User: What surface of the acetyltransferase from Levilactobacillus spicheri does this nanobody cover?

Target: MSLTEAPGRLTIVENDQLLASLHYLTLADDTWVLEQIFVRPSQSTDLAVQLLKRFTSLANAAAVPVKLLDPYAKTYFATYPVLDHLADHQLPVRGPGAVRPVD

Starting binder: DVQLQESGGGLVQAGGSLRLSCAASGSISSLDIIGWWRQAPGKEREFVARITRSGSIKLADSVKGRFTISIDSAENTLALQMNRLKPEDTAVYYCFAIRSRVYWGQGTQVTVSS

Predicted complex (target, then binder):
């Protein structure tokens, strides 16, 4: 099982079968928009968490504002406020990447 | 995999200047983002500056007007020009890059004495 990346897409693939994916796009003002997360019905939601952790690492290192559209991601980041610059009606969160899971 | 090597750190008096460089193992033009973070003694890492593939630049508020970030395509290096340095700028400076994941250099020490 390997995590692969393309522009705006993170995927988990096993034996040429897509198991999960996270799709995001970059706006002209460098805001990243997390659009959708898919997990194959037979797979654990742990795959979504793996994708969200990678996305967080990328977005925080890039110091970009993030907007969330995907409902699972909204719940995840409400529970684990680890994005440094969550743009959607929240106070700015500052800190060293994904090391602050409760803020 | 992307390998990153910083250089240009050192000791400088307050008000002085330094220029950091970061060499990348492969074309910088193929990276999504390249830039700098720093970590002062006893503090968490702090974002400094980055350039996106489209050429968009972001600088931390604490360094705006004093630091300039640039890419030298011919030398395949990232540069950070640091002017009007303050003791508060003392830190280990890390080059970072994003393509499929975050890659980090080993860091270069910058020390600004008063």
């Amino acid at each position: 099982m390997s995590l692969t990346e393309a522009p705006g897409r993170l995927t988990i693939v096993e034996n040429d079968q897509l198991l999960a994916s996270l799709h995001y796009l970059t706006l002209a003002d460098d805001t990243w928009v997390l659009e959708q997360i898919f997990v194959r019905p037979s797979q654990s939601t742990d795959l979504a968490v793996q994708l969200l952790k990678r996305f967080t690492s990328l977005a925080n290192a890039a110091a970009v504002p993030v907007k969330l559209l995907d409902p699972y991601a909204k719940t995840y980041f409400a529970t684990y406020p680890v994005l440094d610059h969550l743009a959607d009606h929240q106070l700015p969160v500052r800190g060293p990447g994904a090391v602050r899971p409760v803020d | 995999d992307v390998q990153l090597q910083e250089s240009g750190g050192g000791l400088v008096q307050a008000g002085g200047s330094l220029r950091l460089s970061c060499a990348a193992s492969g074309s910088i033009s193929s990276l999504d983002i390249i830039g700098w973070w720093r970590q002062a003694p006893g503090k968490e890492r702090e974002f400094v500056a980055r350039i996106t593939r489209s050429g968009s630049i972001k600088l931390a508020d604490s360094v705006k007007g004093r630091f300039t970030i640039s890419i030298d395509s011919a030398e395949n290096t990232l540069a950070l020009q640091m002017n009007r340095l303050k003791p508060e700028d003392t830190a280990v400076y890390y080059c970072f890059a994003i393509r499929s994941r975050v890659y980090w250099g080993q860091g270069t020490q910058v020390t600004v004495s008063s």

Advisor: It covers the alanine-rich end of a helix, the loop after it and a nearby acidic loop. All structures and outcomes here come from a model, so they are plausible but untested predictions. Numbering runs sequentially along each chain, without an antibody scheme. Mutations are always in the binder, and each variant is compared with the baseline, the best design so far.

User: In CDR3, Ser100's backbone hydrogen-bonds to target Arg54, and Val102 rests on target Leu58 and Ala61. Would Ser100His with Val102Asn be preferred?

Advisor: No, the starting design is predicted to bind better. The variant has no reliable pose. Polar asparagine may suit that nonpolar patch poorly, though histidine could also be responsible.

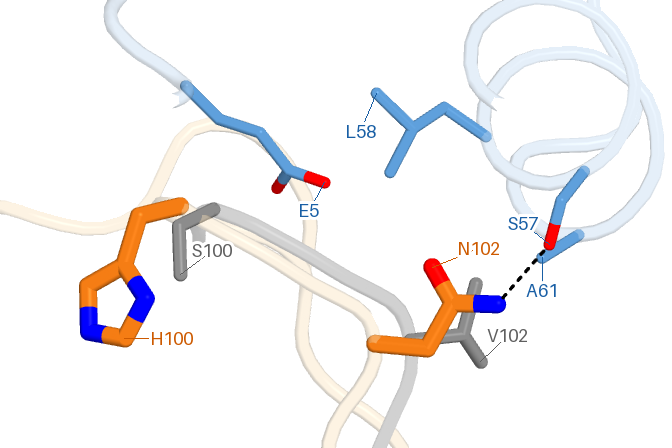
Ser100His and Val102Asn near target Glu5, Leu58 and Ala61, with old side chains gray, new ones orange and target residues blue. Throughout, dashed lines are the polar contacts of just the one model drawn; the discussion ignores those that don't recur across predictions.

User: Phe96, also in CDR3, shares target Ala61 with Val102. Phe96Thr with Val102Leu: keep, cut or indifferent?

Advisor: Keep; predicted binding improves greatly, making this the baseline. Thr96 has no stable contact, while Leu102 packs on Ala61. Binder Arg50 and Thr52 gain hydrogen bonds to target Ala63's backbone and Asp30 respectively, as binder Trp37, Ser56 and Lys58 lose theirs. The binder seems to settle differently, and neither mutation alone can be credited.

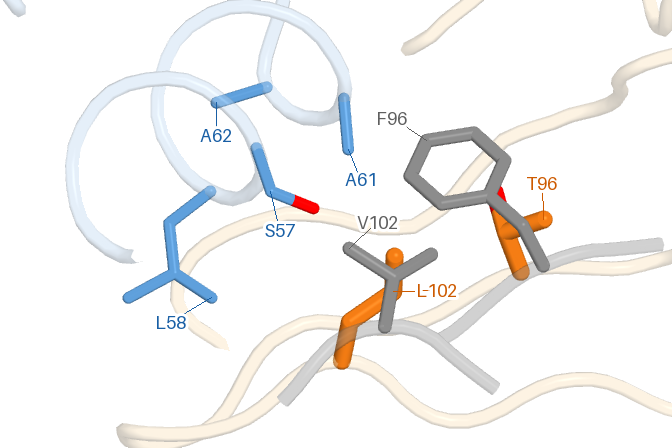
Phe96Thr and Val102Leu beside target Leu58, Ala61 and Ala62.

User: CDR2's Thr52 hydrogen-bonds to target Asp30, and CDR3's Ile98 packs on target Ala61 and Ala62. Does Thr52Tyr with Ile98Asn send binding up, down or leave it flat?

Advisor: Far down, by prediction, with no dependable pose. Tyrosine may be too long for threonine's bond, and asparagine puts a polar group against methyl groups.

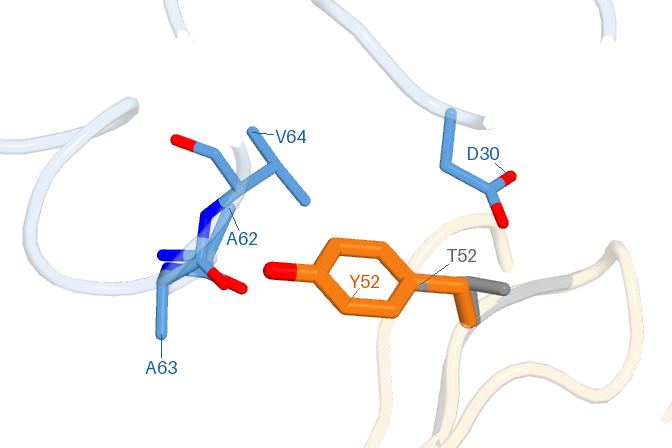
Thr52Tyr, overlaid on the baseline pose, near target Asp30, Ala63 and Val64.

User: Ser100 now lies against target Glu5 and Ala6. How does Ser100Gly alter recognition?

Advisor: Predicted recognition improves, and the baseline takes on glycine. It only grazes target Glu5, Ala6, Pro7, Tyr24 and Leu58. Losing the side chain may relieve crowding or let CDR3 bend more comfortably.

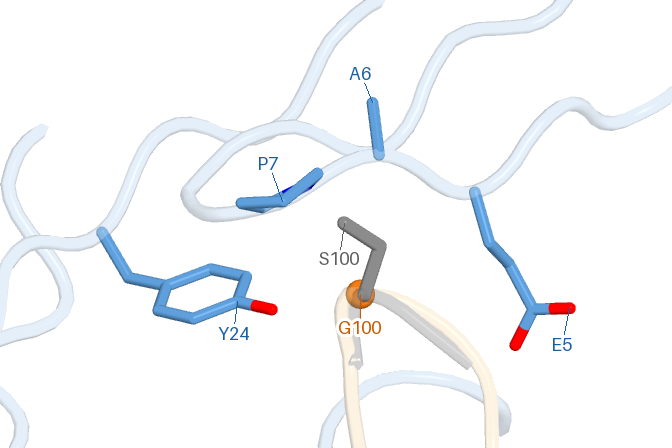
Ser100Gly near target Glu5, Ala6, Pro7 and Tyr24.

User: With Thr52 still on target Asp30 and Ile98 on the helix alanines, would Thr52Ile with Ile98Asn be preferred?

Advisor: No, the baseline is expected to bind far better, and no convincing pose emerges. Isoleucine is branched like threonine but lacks the hydroxyl that bonds to Asp30. Asn98 is again a suspect too.

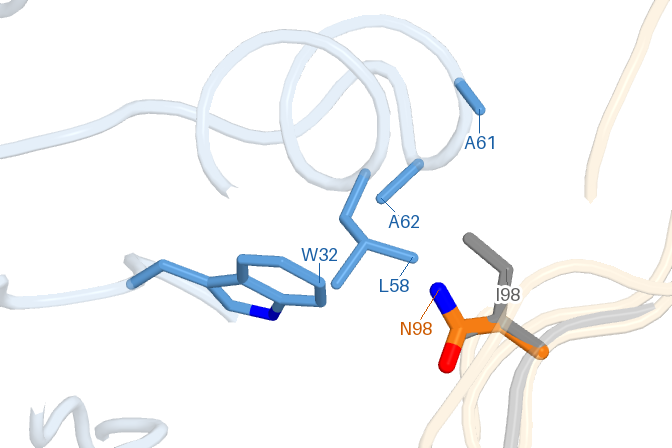
Ile98Asn, overlaid on the baseline pose, among target Trp32, Leu58, Ala61 and Ala62.

User: CDR1's Asp32 just brushes target Pro7, and CDR2's Ser56 just brushes target Asp30. What is the call on Asp32Gln with Ser56Arg?

Advisor: Keep both in the baseline; modelled binding improves. Gln32 packs on Pro7 and hydrogen-bonds to target Tyr24. Arg56 lies against target Asp29 and forms a salt bridge with Asp30, while binder Ile98 regains target Leu58. Longer reach and a more positive charge plausibly suit this acidic surface.

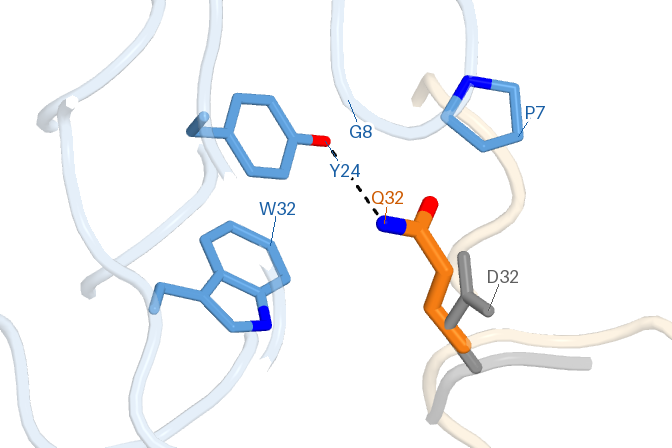
Asp32Gln near target Pro7, Tyr24 and Trp32.

User: Thr52 holds target Asp30, and CDR3's Arg101 forms a salt bridge with target Glu5. Up, down or flat for Thr52Tyr with Arg101His?

Advisor: Sharply down in the model. His101 hydrogen-bonds to Glu5. Tyr52 packs on target Asp30 and Val64, but its hydrogen bond goes to target Ala63's backbone instead. Framework residues Trp37 and Phe47 lose their packing on the target, and binder Arg50 its bond to Ala63, suggesting that the ring displaces its neighbours.

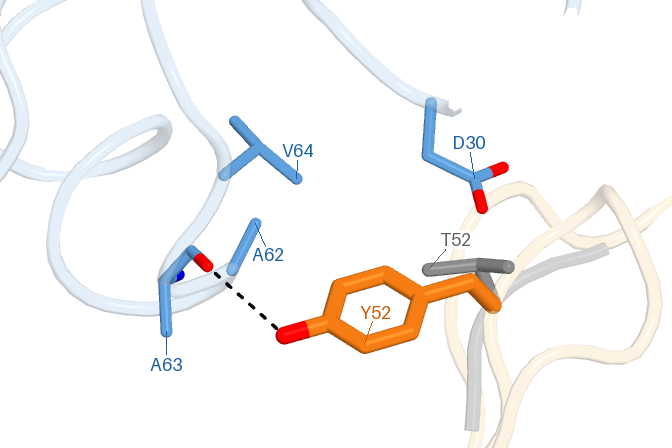
Thr52Tyr beside target Asp30, Ala63 and Val64.

User: How does Thr52Lys with Leu102Val alter recognition, given that the old residues touch target Asp30 and Ala61 respectively?

Advisor: Predicted recognition worsens greatly, leaving no trustworthy pose. Lysine complements aspartate's charge but may be too long here, and valine shortens the reach toward the helix.

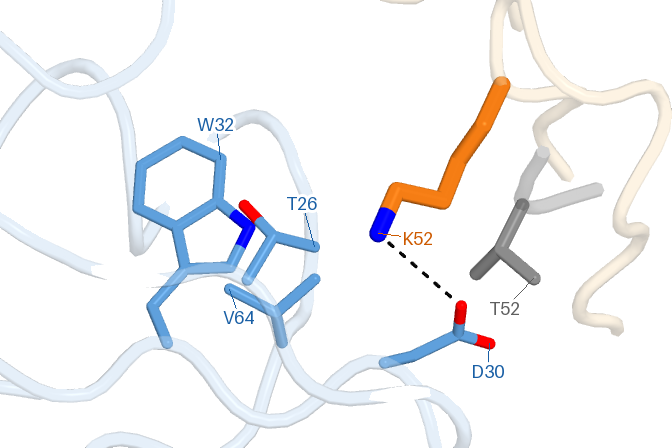
Thr52Lys near target Asp30, Trp32 and Val64.

User: Binder Gln32 packs on target Pro7 and bonds to target Tyr24. Would Gln32Trp be preferred?

Advisor: No, the baseline has better predicted binding. The new ring touches target Pro7, Tyr24, Thr26 and Trp32, but the hydrogen bond disappears. Binder Ile98 moves from target Leu58 to target Trp32, and binder Leu102 leaves target Ala61. The added packing seems to cost grip on the helix.

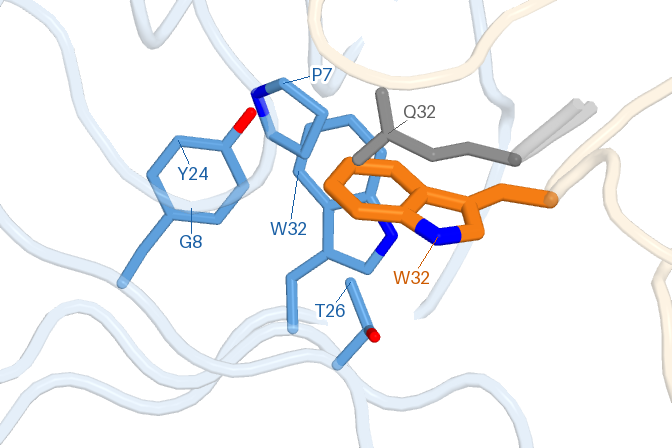
Gln32Trp among target Pro7, Tyr24, Thr26 and Trp32.

User: CDR1's Ile33 sits on target Ala62, and Gly100 skims the target around Ala6 and Pro7. Keep or cut Ile33Trp with Gly100Thr?

Advisor: Cut; computed binding is much worse, and the pose becomes uncertain. Both mutations add bulk where the surfaces already meet, so either could cause crowding.

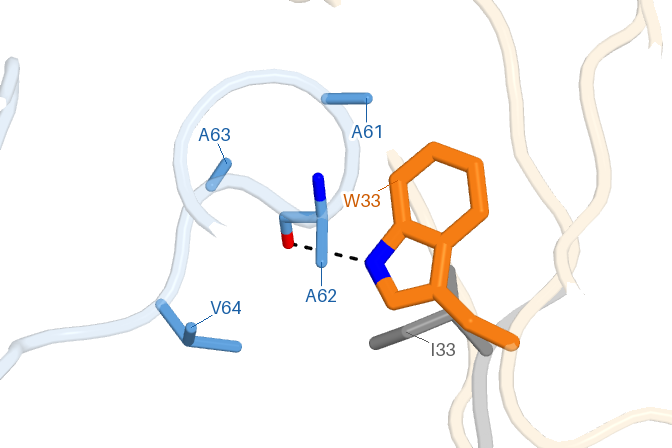
Ile33Trp near target Ala62, Ala63 and Val64.

User: Gln32 bonds to target Tyr24, while Gly100 passes lightly over target Ala6 and Pro7. Which way does Gln32Glu with Gly100Leu move binding?

Advisor: Down, the model predicts. Leu100 packs on Ala6 and Pro7, but Glu32 makes no lasting contact. Glutamate lacks the amide's hydrogen-bond donor and brings negative charge toward an acidic target, while leucine may restrict the loop.

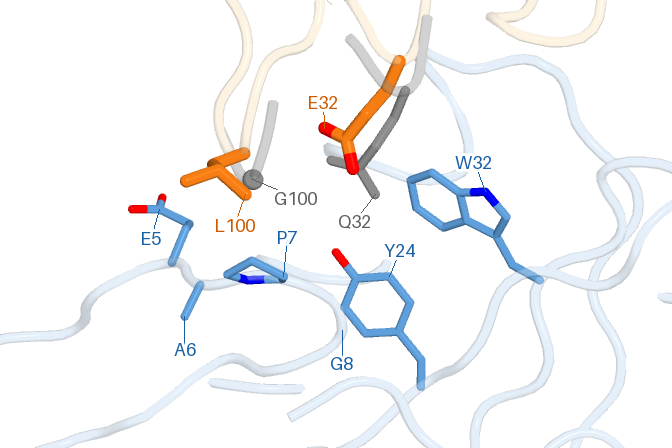
Gln32Glu and Gly100Leu near target Ala6, Pro7 and Tyr24.

User: Ile33 rests on target Ala62, and CDR2's Lys58 on target Ala63. What do Ile33Leu and Lys58His do to recognition?

Advisor: It is predicted to worsen. Both new residues keep those partners, yet binder Ile98 loses target Ala61 and binder Arg101 loses its salt bridge to target Glu5. The local contacts do not explain those losses.

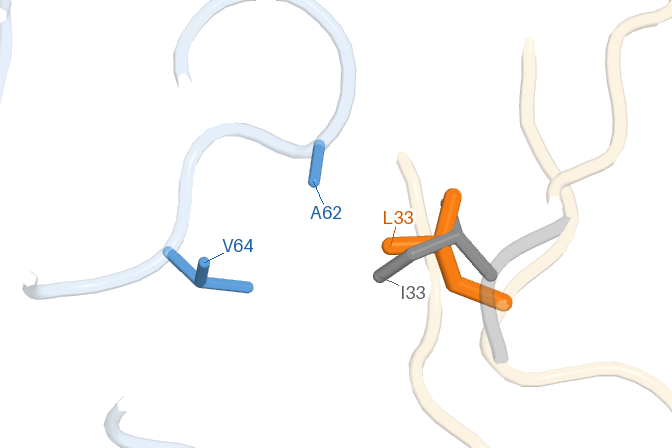
Ile33Leu beside target Ala62 and Val64.

User: CDR2's Ser54 hydrogen-bonds to target Asp30, and CDR3's Arg99 hardly reaches target Pro7. Would Ser54Thr with Arg99Ile be preferred?

Advisor: No; neither design is predicted to bind better, so the baseline stays. Thr54 keeps the bond and adds packing on Asp30, while Ile99 remains peripheral. Retaining the hydroxyl probably preserves what serine provides.

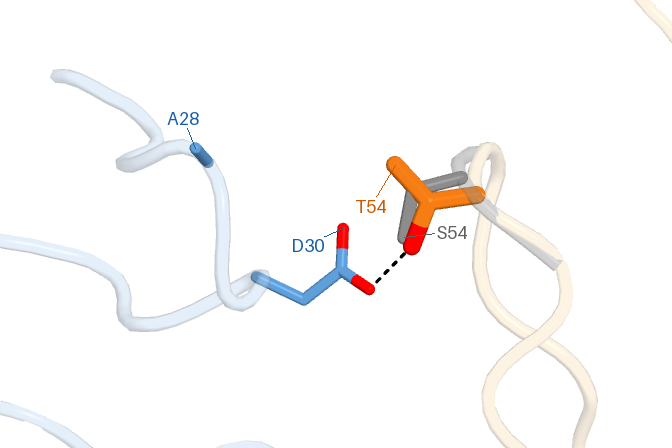
Ser54Thr near target Ala28 and Asp30.

User: CDR1's Ile34 has no regular target contact, while Ile98 spans target Leu58, Ala61 and Ala62. Your call on Ile34Ala with Ile98Val?

Advisor: Cut; expected binding worsens. Ala34 also stays off the target, Val98 only grazes target Trp32 and Leu58, and binder Lys58 leaves target Ala63. Valine seems too short for this patch, although alanine could also weaken the nanobody's internal packing.

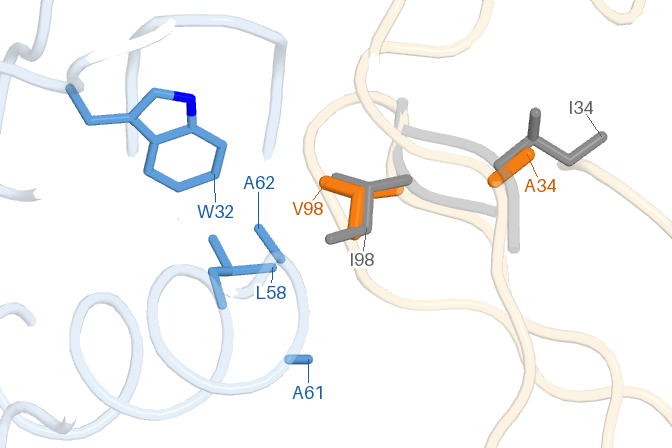
Ile34Ala and Ile98Val with target Trp32, Leu58, Ala61 and Ala62.

User: Arg56 and Arg101 form salt bridges with target Asp30 and Glu5 respectively. Up, down or flat for Arg56Asn with Arg101His?

Advisor: Predicted binding is about flat, so the arginines stay. Asn56 and His101 hydrogen-bond to the same acids, though binder Lys58 loses target Ala63. Hydrogen bonds appear sufficient here, which points to Tyr52 as the likelier problem in the earlier His101 variant.

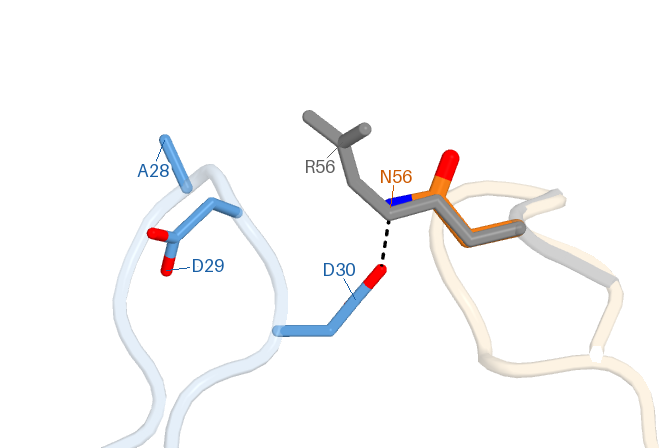
Arg56Asn near target Ala28, Asp29 and Asp30.

User: Thr96 has no consistent contact, and Arg99 only skims target Pro7. How does Thr96Phe with Arg99Leu alter recognition?

Advisor: Modelled recognition improves, and both join the baseline. Phe96 covers target Ala61 and Ala62, while Leu99 stays marginal. Binder Trp37 and Arg56 gain hydrogen bonds to the backbones of target Ala61 and Asp29 respectively, and binder Ile98 trades Ala61 for target Trp32. The restored ring may be the main help, which would suggest Leu102 drove the earlier gain, but neither is tested alone.

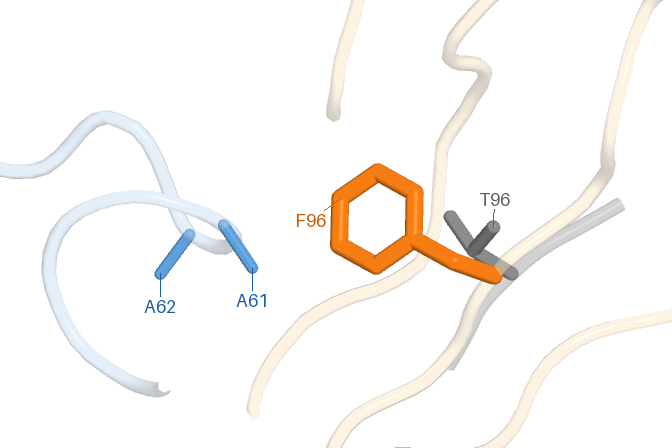
Thr96Phe beside target Ala61 and Ala62.

User: CDR2's Arg50 hydrogen-bonds to the backbone of target Ala62 and Ala63, and Phe96 packs on the helix end. Would Arg50Ser with Phe96Pro be preferred?

Advisor: No, the baseline is predicted to bind far better, and the variant finds no credible pose. Serine probably cannot reach the carbonyls exposed at the helix end, and proline may distort the binder's strand.

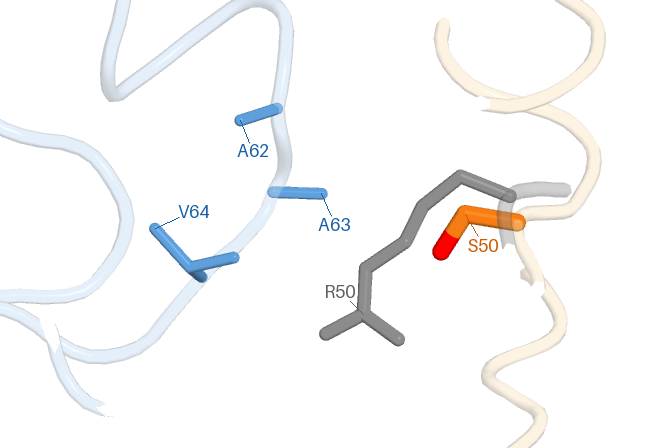
Arg50Ser, overlaid on the baseline pose, near target Ala62, Ala63 and Val64.

User: Thr52 bonds to target Asp30, and Arg101 pairs with target Glu5. Keep or cut Thr52Leu with Arg101Gln?

Advisor: Cut; predicted binding falls steeply. Leu52 packs on target Asp30 and Val64, and Gln101 on Glu5, both without the polar bonds. Binder Gln32 also loses its bond to target Tyr24, and binder Arg56 and Ile98 lose some packing. Pressing leucine against a carboxylate is probably costly.

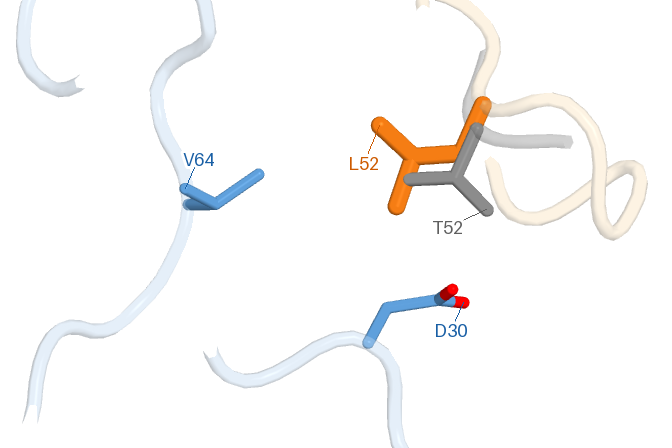
Thr52Leu beside target Asp30 and Val64.

User: Gly100 lightly touches target Glu5, Ala6, Pro7, Tyr24 and Leu58. Which way does Gly100Arg move binding?

Advisor: Far down, according to the model. Arg100 merely brushes Pro7, while binder Arg101 loses its salt bridge to Glu5 and binder Arg56 its bond to target Asp29's backbone. A long side chain apparently disturbs how the loop sits, despite the nearby acid.

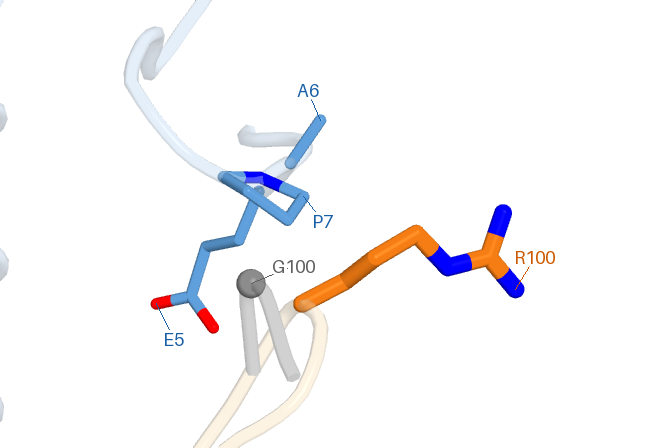
Gly100Arg near target Glu5, Ala6 and Pro7.

User: Which design comes out best overall?

Advisor: The one carrying Asp32Gln, Ser56Arg, Arg99Leu, Ser100Gly and Val102Leu, with position 96 back to phenylalanine. It has a confidently modelled interface and far better predicted binding than the start.

Final binder: DVQLQESGGGLVQAGGSLRLSCAASGSISSLQIIGWWRQAPGKEREFVARITRSGRIKLADSVKGRFTISIDSAENTLALQMNRLKPEDTAVYYCFAILGRLYWGQGTQVTVSS

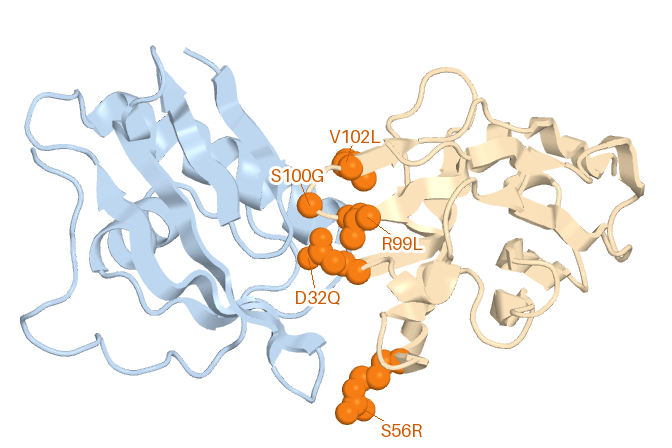
The whole final complex, with the target pale blue, the binder pale orange and side chains that differ from the start as orange spheres.

User: What does this target want from a binder?

Advisor: The predictions favor nonpolar cover over target Leu58, Ala61, Ala62 and Ala63, supplied by binder Ile33, Trp37, Phe47, Phe96, Ile98 and Leu102. Binder Trp37 and Arg50 add hydrogen bonds to the backbone there.

Around target Asp30, they favor hydrogen-bond donors: threonine at binder position 52, serine or threonine at 54, and arginine or asparagine at 56. Arginine or histidine at 101 suits target Glu5, glutamine at 32 suits target Pro7 and Tyr24, and glycine fares best at 100.

They disfavor side chains at 100, tryptophan at 32, larger replacements for Thr52 and shorter or polar ones for Ile98. The evidence at 52 and 98 comes entirely from paired mutations, so it is less certain.